# Changing a minibinder against an Amycolatopsis barrel protein

The target is the stress responsive alpha/beta barrel protein from Amycolatopsis.

Target sequence: MFHHVVTFTFRPGVTRAGAFVLAEELRELAETLPGLRSYACGPDLGRREGNADFAVAAIFDTENALLNYLNHPEHKDIIARHVPAMVAERHGVQFADGGRAIESTEERT

Starting binder sequence: MITEREAIRVIARVFRALLRRGVDSSEADKALESFFRLARRDEEKAVDELRRVTGLSKETASEVIEKLRKI

The predicted pose of the binder on its target:
Amino acid sequence: MFHHVVTFTFRPGVTRAGAFVLAEELRELAETLPGLRSYACGPDLGRREGNADFAVAAIFDTENALLNYLNHPEHKDIIARHVPAMVAERHGVQFADGGRAIESTEERT
Amino acid sequence: MITEREAIRVIARVFRALLRRGVDSSEADKALESFFRLARRDEEKAVDELRRVTGLSKETASEVIEKLRKI
């Protein structure tokens, strides 16, 4: 499996409302993507000092699915609309792993 | 009754509508910030403004504002 993890530290004055809009745009795009195993994003819970402000955590079945996401025109548009205005620091990593995402909420269904 | 995510979808729709009108993303984000503050300060005005921009019913707009006040 191919993991994509990104954190953002926001500029001063960015609100949680702006973070939720960014998260929803990313999730809406993710719903259209083939080869996506899981996608989660959102603002930090605010419980620990020193944390980043927002994260994306995604798992793709193949490296090509991950690269198609990273190069997707709508992904680039979403980033261009939000990141320059909202984000002071970005740190990203993509890595291969044989493990599964933890799926605790799916156990009820 | 609407979910928090459904309320955020309404706001994301407003954001995108501003961009289609030529408002840059920084100004659109500031407009949303001001709207969220309005929702906390004066719920009735926020409902009226949301209805004006989206055309939602009073009931739906009120549910959206109630969810937004929690975030």
């Amino acid at each position: 499996m191919f993991h994509h993890v990104v954190t953002f530290t926001f500029r001063p004055g960015v609100t949680r409302a702006g973070a939720f809009v960014l998260a929803e745009e990313l999730r809406e795009l993710a719903e259209t993507l083939p080869g996506l195993r899981s996608y989660a994003c959102g603002p930090d819970l605010g419980r620990r000092e020193g944390n980043a402000d927002f994260a994306v955590a995604a798992i793709f079945d193949t490296e090509n699915a991950l690269l198609n996401y990273l190069n997707h025109p709508e992904h680039k548009d979403i980033i261009a609309r939000h990141v320059p205005a909202m984000v002071a620091e970005r740190h990203g990593v993509q890595f291969a792993d044989g493990g599964r995402a933890i799926e605790s909420t799916e156990e009820r269904t | 009754m609407i979910t928090e995510r459904e309320a955020i979808r309404v706001i994301a729709r407003v954001f995108r509508a501003l961009l289609r009108r030529g408002v840059d993303s920084s100004e659109a984000d500031k407009a949303l910030e001001s709207f969220f503050r309005l929702a906390r300060r004066d719920e009735e005005k926020a409902v009226d403004e949301l209805r004006r921009v989206t055309g939602l019913s009073k009931e739906t707009a009120s549910e959206v504002i109630e969810k937004l006040r929690k975030i």

All structures and binding outcomes here are computed predictions, not measurements.

## Design 1: S25V

Might the binder's S25V variant be expected to bind the target more poorly?

Result: No; predicted binding is similar to that of the parent, the best design so far. That is the starting binder, which cannot be placed reliably on the target. The new valine, in the binder's second helix, rests against target A85, but this small nonpolar contact brings no clear gain and the change is not carried forward.

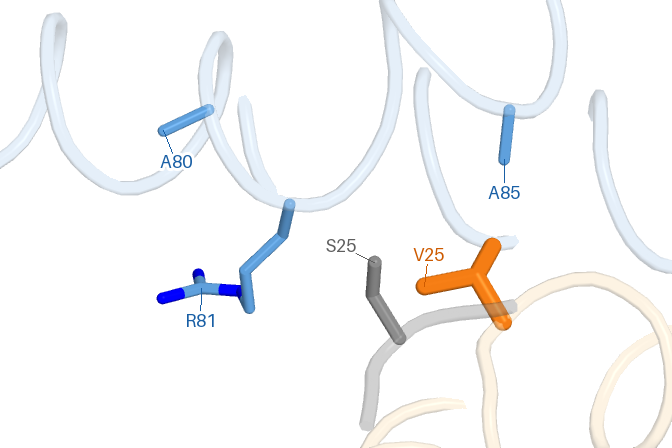
S25V is shown with target A80, R81 and A85, with the old side chain gray, the new one orange and target residues blue. Only one of the repeated predictions is pictured each time, with dashes for its possible hydrogen bonds; the text follows the consensus of the predictions, so the two can differ.

## Design 2: F15L

Would you keep the F15L variant or drop it?

Result: Drop it; predicted binding suffers. Leucine keeps this first-helix position hydrophobic but gives up the aromatic ring. Neither parent nor variant has a dependable placement, so contacts cannot explain the loss.

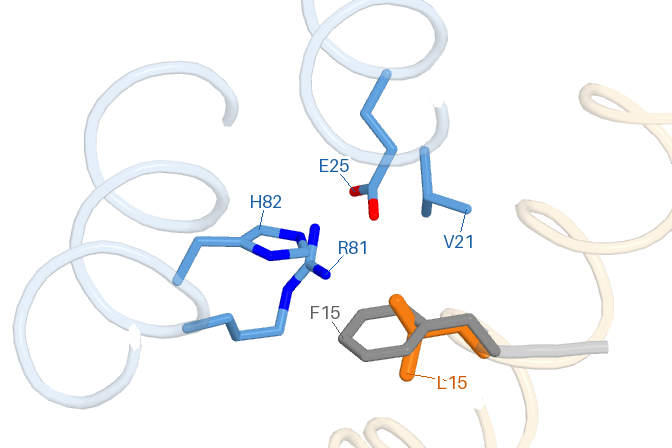
F15L is shown with target V21, E25, R81 and H82.

## Design 3: E4A+R5G+I8F

What is your call on E4A+R5G+I8F: keep, cut, or indifferent?

Result: Cut; modelled binding worsens. The first helix loses two charged side chains and gains a bulky ring, and the binding mode stays uncertain. Glycine can destabilize a helix, but no single change can be blamed here.

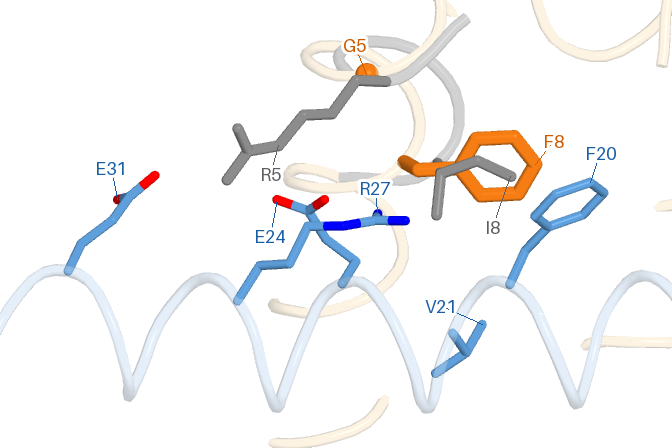
R5G+I8F is shown with target F20, V21, E24, R27 and E31.

## Design 4: R5V

What impact does R5V have on binding strength?

Result: Predicted binding strength decreases. A long, positive side chain in the first helix becomes short, branched and nonpolar. The charge or reach of arginine may matter, though there are no trustworthy contacts to confirm it.

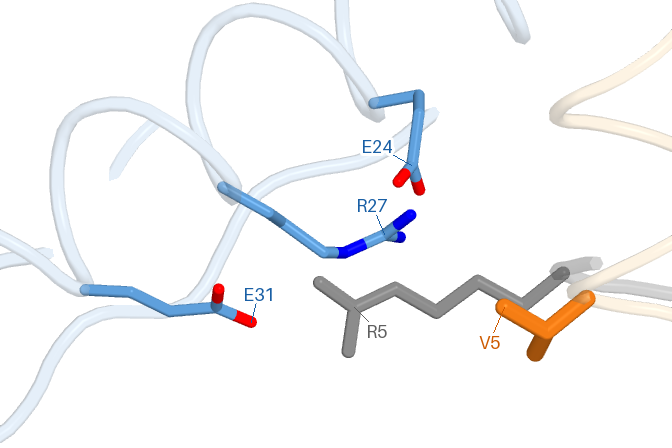
R5V is shown with target E24, R27 and E31.

## Design 5: R5H

Might the R5H variant be expected to bind more poorly?

Result: Yes, poorer binding is expected, again without a settled placement. Histidine is polar, but shorter than arginine and mostly uncharged. Taken with the valine result, this suggests that polarity alone cannot replace binder R5.

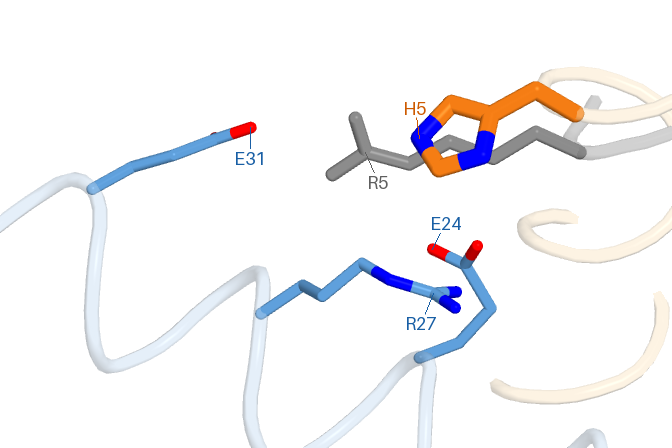
R5H is shown with target E24, R27 and E31.

## Design 6: I8L+F15H+S25V

Would you keep I8L+F15H+S25V or drop it?

Result: Either way; predicted binding hardly shifts, and the parent stays. Unlike the parent, this variant can be placed: binder L8 lies against target F20, binder H15 meets target V21, and binder V25 grazes target R81 and A85. These contacts yield no net advantage.

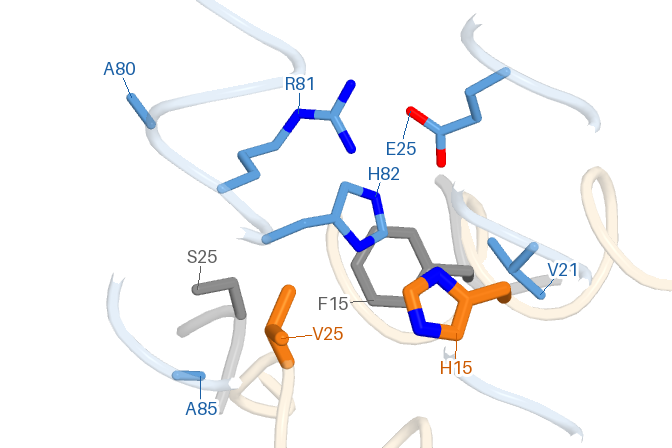
F15H+S25V is shown with target V21, E25, A80, R81, H82 and A85.

## Design 7: A12K

Keep, cut, or indifferent: where does A12K fall?

Result: Cut; computed binding worsens. A small alanine in the first helix becomes a long, positive lysine. The position may have little room, but with neither design reliably docked, that is a guess.

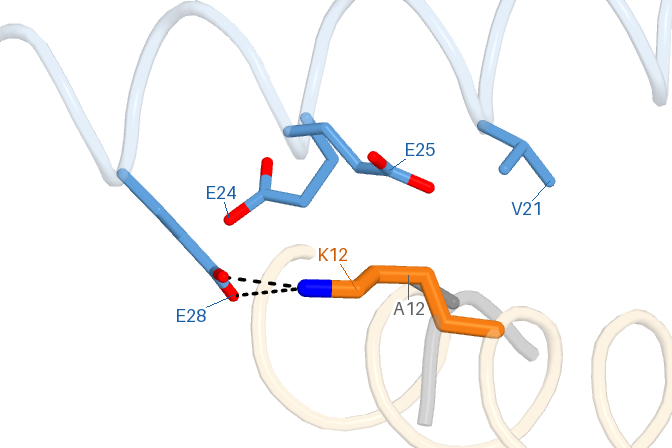
A12K is shown with target V21, E24, E25 and E28.

## Design 8: F15V

How does F15V affect the binding strength of this binder?

Result: Binding strength is predicted to decrease, and the placement remains unresolved. Valine, like leucine, is a smaller hydrophobic replacement, so the size or aromatic character of binder F15 may be what counts.

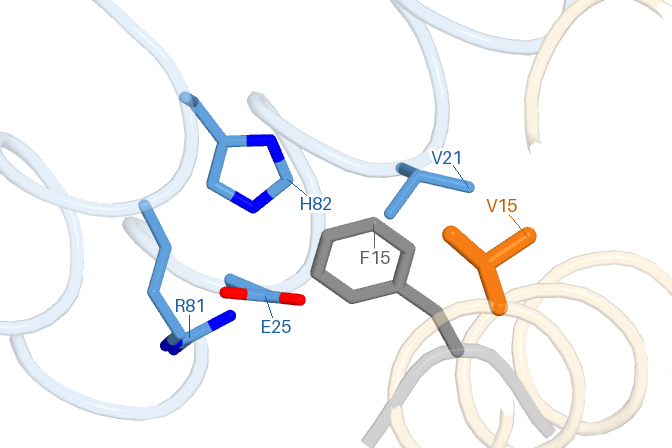
F15V is shown with target V21, E25, R81 and H82.

## Design 9: D29H

Should we expect the D29H variant to bind more poorly?

Result: No; it is predicted to bind far better. Where the aspartate version has no clear binding mode, H29 in the binder's second helix hydrogen-bonds to target H82 and nestles against target H82, A85 and M86. A mostly neutral ring that can also hydrogen-bond plausibly suits this partly nonpolar patch better than a carboxylate, which is costly to take out of water. This design becomes the parent.

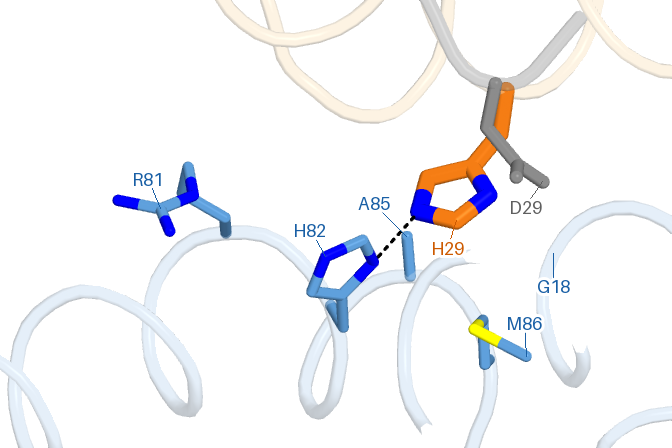
D29H is shown with target G18, R81, H82, A85 and M86.

## Design 10: S26T+K45A+I71L

Would you keep the S26T+K45A+I71L variant or drop it?

Result: Keep it; predicted binding improves, and all three changes enter the parent. Binder residue 26, in the second helix, brushes target A85 before and after, while residue 45, in the third, has no lasting target contact in either form. At the binder's tail, leucine leans on target F20 as isoleucine does. Binder S25 also loses its contact with target R81. These contacts do not explain the gain or single out one change.

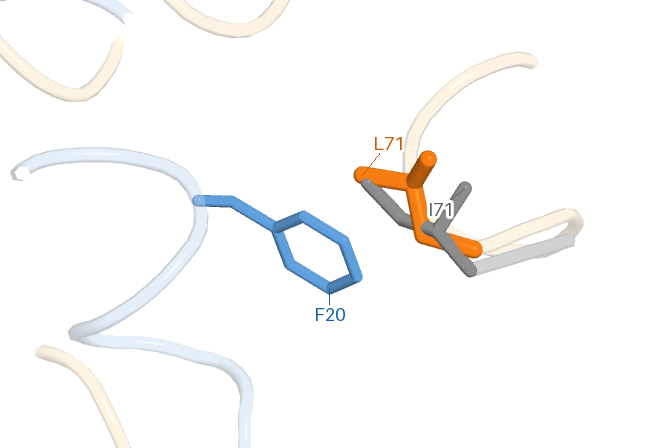
I71L is shown with target F20.

## Design 11: K30Q

What is the call on K30Q: keep, cut, or indifferent?

Result: Indifferent; modelled binding is about flat. Neither lysine nor glutamine at this second-helix position consistently reaches the target, which may be why removing the charge matters little. The parent retains K30.

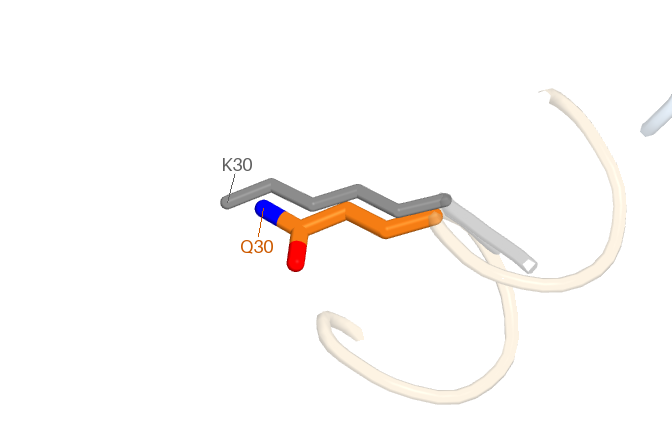
K30Q is shown with no target residue near enough to draw.

## Design 12: L19E

What does L19E do to binding strength?

Result: Predicted binding strength drops sharply. Binder L19, in the first helix, lies against target R81. Glutamate still touches that arginine, but forms no salt bridge and brings its negative charge near target D77, so repulsion is a likely cost. Packing shifts too: binder L32 loses target A17 and V21, while binder I8 and I11 pick up target V21 and binder F36 picks up target G18.

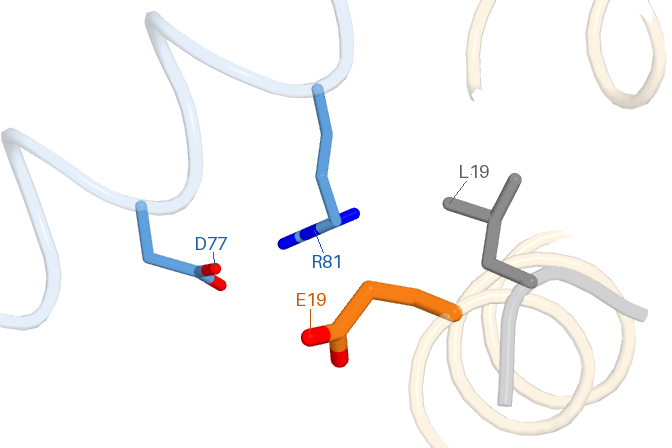
L19E is shown with target D77 and R81.

## Design 13: R5Y+F15S

Might R5Y+F15S be expected to bind the target more poorly?

Result: Yes, much poorer binding is expected. In the parent, binder R5 forms salt bridges with target E24 and E31, despite the nearby positive charge of target R27, and binder F15 sits against target R81 and H82. With both replaced, the binder no longer docks convincingly. Lost charge pairing and lost ring packing could each contribute, but their shares cannot be separated.

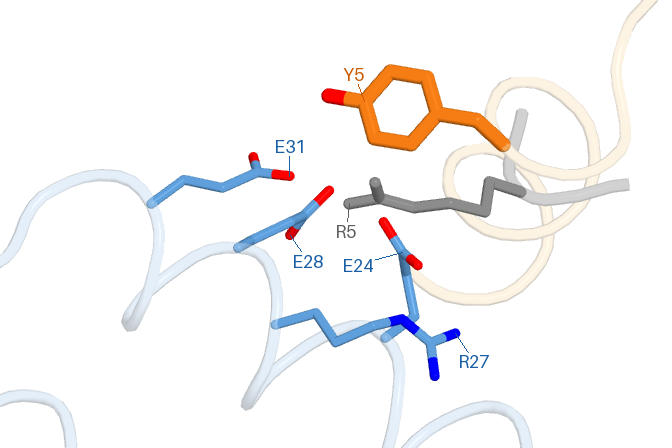
R5Y is shown with target E24, R27, E28 and E31, with the variant overlaid on the parent's pose.

## Design 14: R9H+L71M

Is R9H+L71M one to keep or to drop?

Result: Drop it; computed binding suffers. Binder R9, in the first helix, forms salt bridges with target E24 and E28, whereas histidine offers only a hydrogen bond to E28. At the tail, methionine preserves the contact with target F20, and binder F15 gains one with target V21. The missing salt bridges are a plausible cause, though L71M cannot be ruled out.

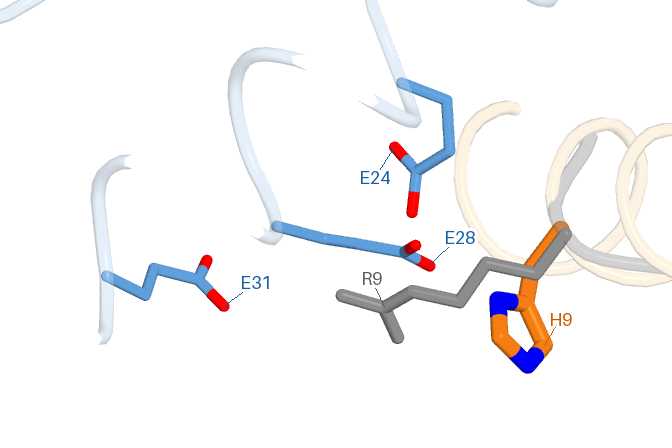
R9H is shown with target E24, E28 and E31.

## Design 15: H29E

How would you call H29E: keep, cut, or indifferent?

Result: Cut; predicted binding worsens greatly. Glutamate retains the hydrogen bond to target H82 and the contacts with target A85 and M86, but no longer packs against H82. Binder R16 also parts from target R81, while binder F15 gains target V21. Both acidic residues tried at position 29 fare far worse than histidine, suggesting that a hydrogen bond is not enough and that the ring or the absence of negative charge matters.

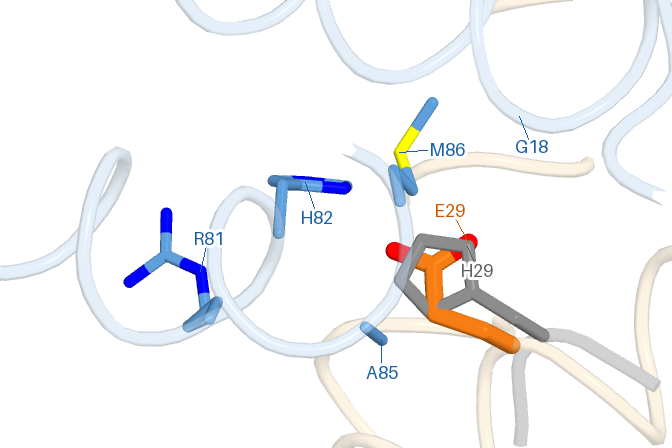
H29E is shown with target G18, R81, H82, A85 and M86.

## Design 16: F15H

What is the impact of F15H alone on binding strength?

Result: Modelled binding strength falls steeply. Phenylalanine touches both target R81 and H82, while histidine holds only H82. Binder L32 also loses target A17, as binder I8 gains target V21. The larger, less polar ring probably covers this surface better. F15H is also part of the neutral design 6, but there it has two companions and a parent with no settled interface.

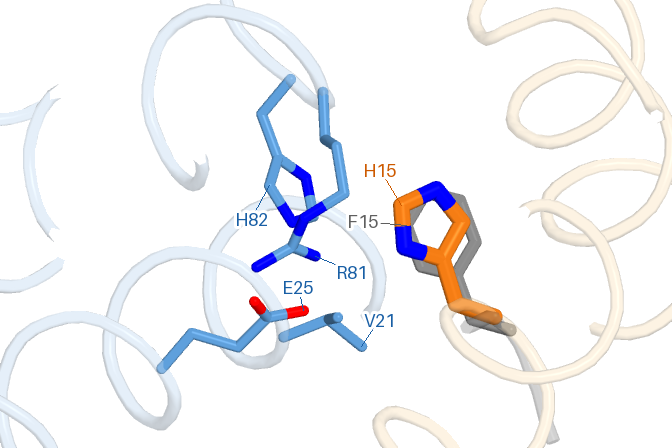
F15H is shown with target V21, E25, R81 and H82.

## Design 17: I8L+A12S

Might the I8L+A12S variant be expected to bind more poorly?

Result: No; better binding is predicted, and it becomes the parent. Binder L8 touches target F20 and E24, just as isoleucine does. Binder A12 only skims target V21 and E25, whereas serine packs against E25 and hydrogen-bonds to it, although binder R16 loses its salt bridge to that glutamate. A small hydrogen-bond donor may fit where the long lysine of design 7 does not, but the gain belongs to the pair of changes.

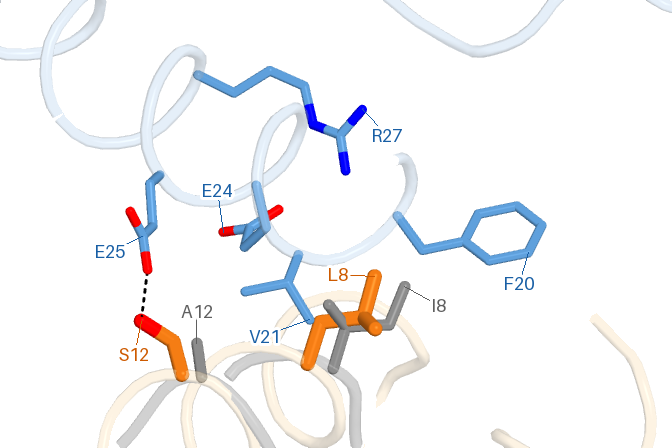
I8L+A12S is shown with target F20, V21, E24, E25 and R27.

## Design 18: L71F

Would you keep the L71F variant or drop it?

Result: Drop it; binding is expected to suffer. Leucine and phenylalanine at the binder's tail both meet target F20, so the larger ring finds no new partner. Elsewhere, binder R9 loses its salt bridge with target E28. That may contribute, though the contacts do not show how the tail would cause it.

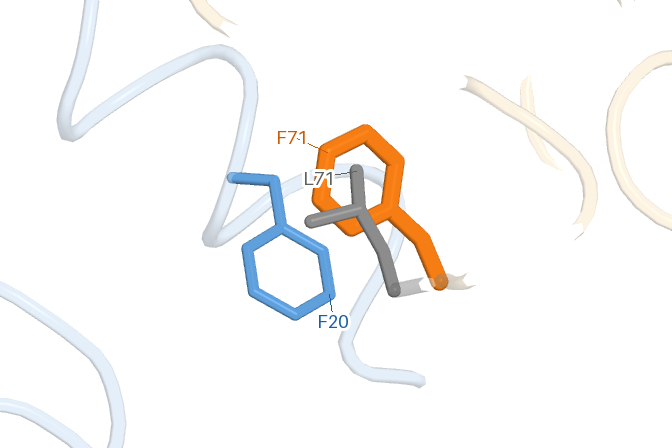
L71F is shown with target F20.

## Design 19: F36M

What is your call on F36M: keep, cut, or indifferent?

Result: Cut; predicted binding is far worse. Both side chains reach from the second helix to target A17. However, binder E33 loses its hydrogen bond to the backbone of target T15, while binder S25 gains one to the backbone of target R81. The rigid ring may seat this helix in a way that flexible methionine cannot.

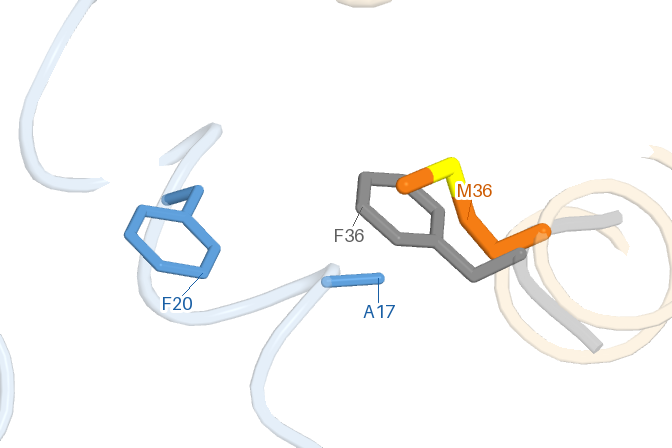
F36M is shown with target A17 and F20.

## I8L+A12S+S26T+D29H+K45A+I71L

The best design overall is design 17, which carries these changes and is predicted to bind far better than the starting binder, with a confidently modelled interface.

Final binder sequence: MITEREALRVISRVFRALLRRGVDSTEAHKALESFFRLARRDEEAAVDELRRVTGLSKETASEVIEKLRKL

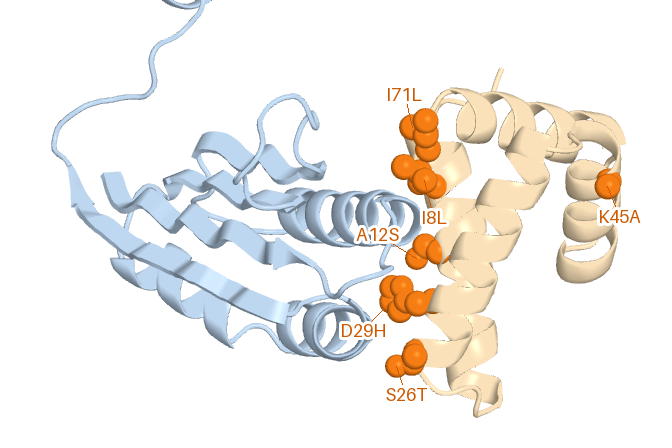
The final complex is shown with the target pale blue, the binder pale orange and the side chains that differ from the start as orange spheres.

What does this target want from a binder?

On the binder's second helix, the predictions favor histidine at 29, packing against target H82, A85 and M86 and hydrogen-bonding to H82. It is the only single change to bring a large predicted gain. Further along, binder L32 covers target A17 and V21, binder E33 bonds to the backbone of target T15, and phenylalanine is preferred to methionine at 36, against target A17.

On the first helix, they favor arginines at 5 and 9, facing the acidic target residues E24, E28 and E31, with phenylalanine at 15 against target R81 and H82 and leucine at 19 against R81. Binder L8, on target F20 and E24, and the small polar S12, on target E25, are favored as a pair. At the tail, leucine is preferred to phenylalanine against target F20.

The predictions argue against acidic side chains at binder positions 19 and 29, lysine at 12, smaller or more polar residues at 15, and giving up the arginines that pair with the target's glutamates.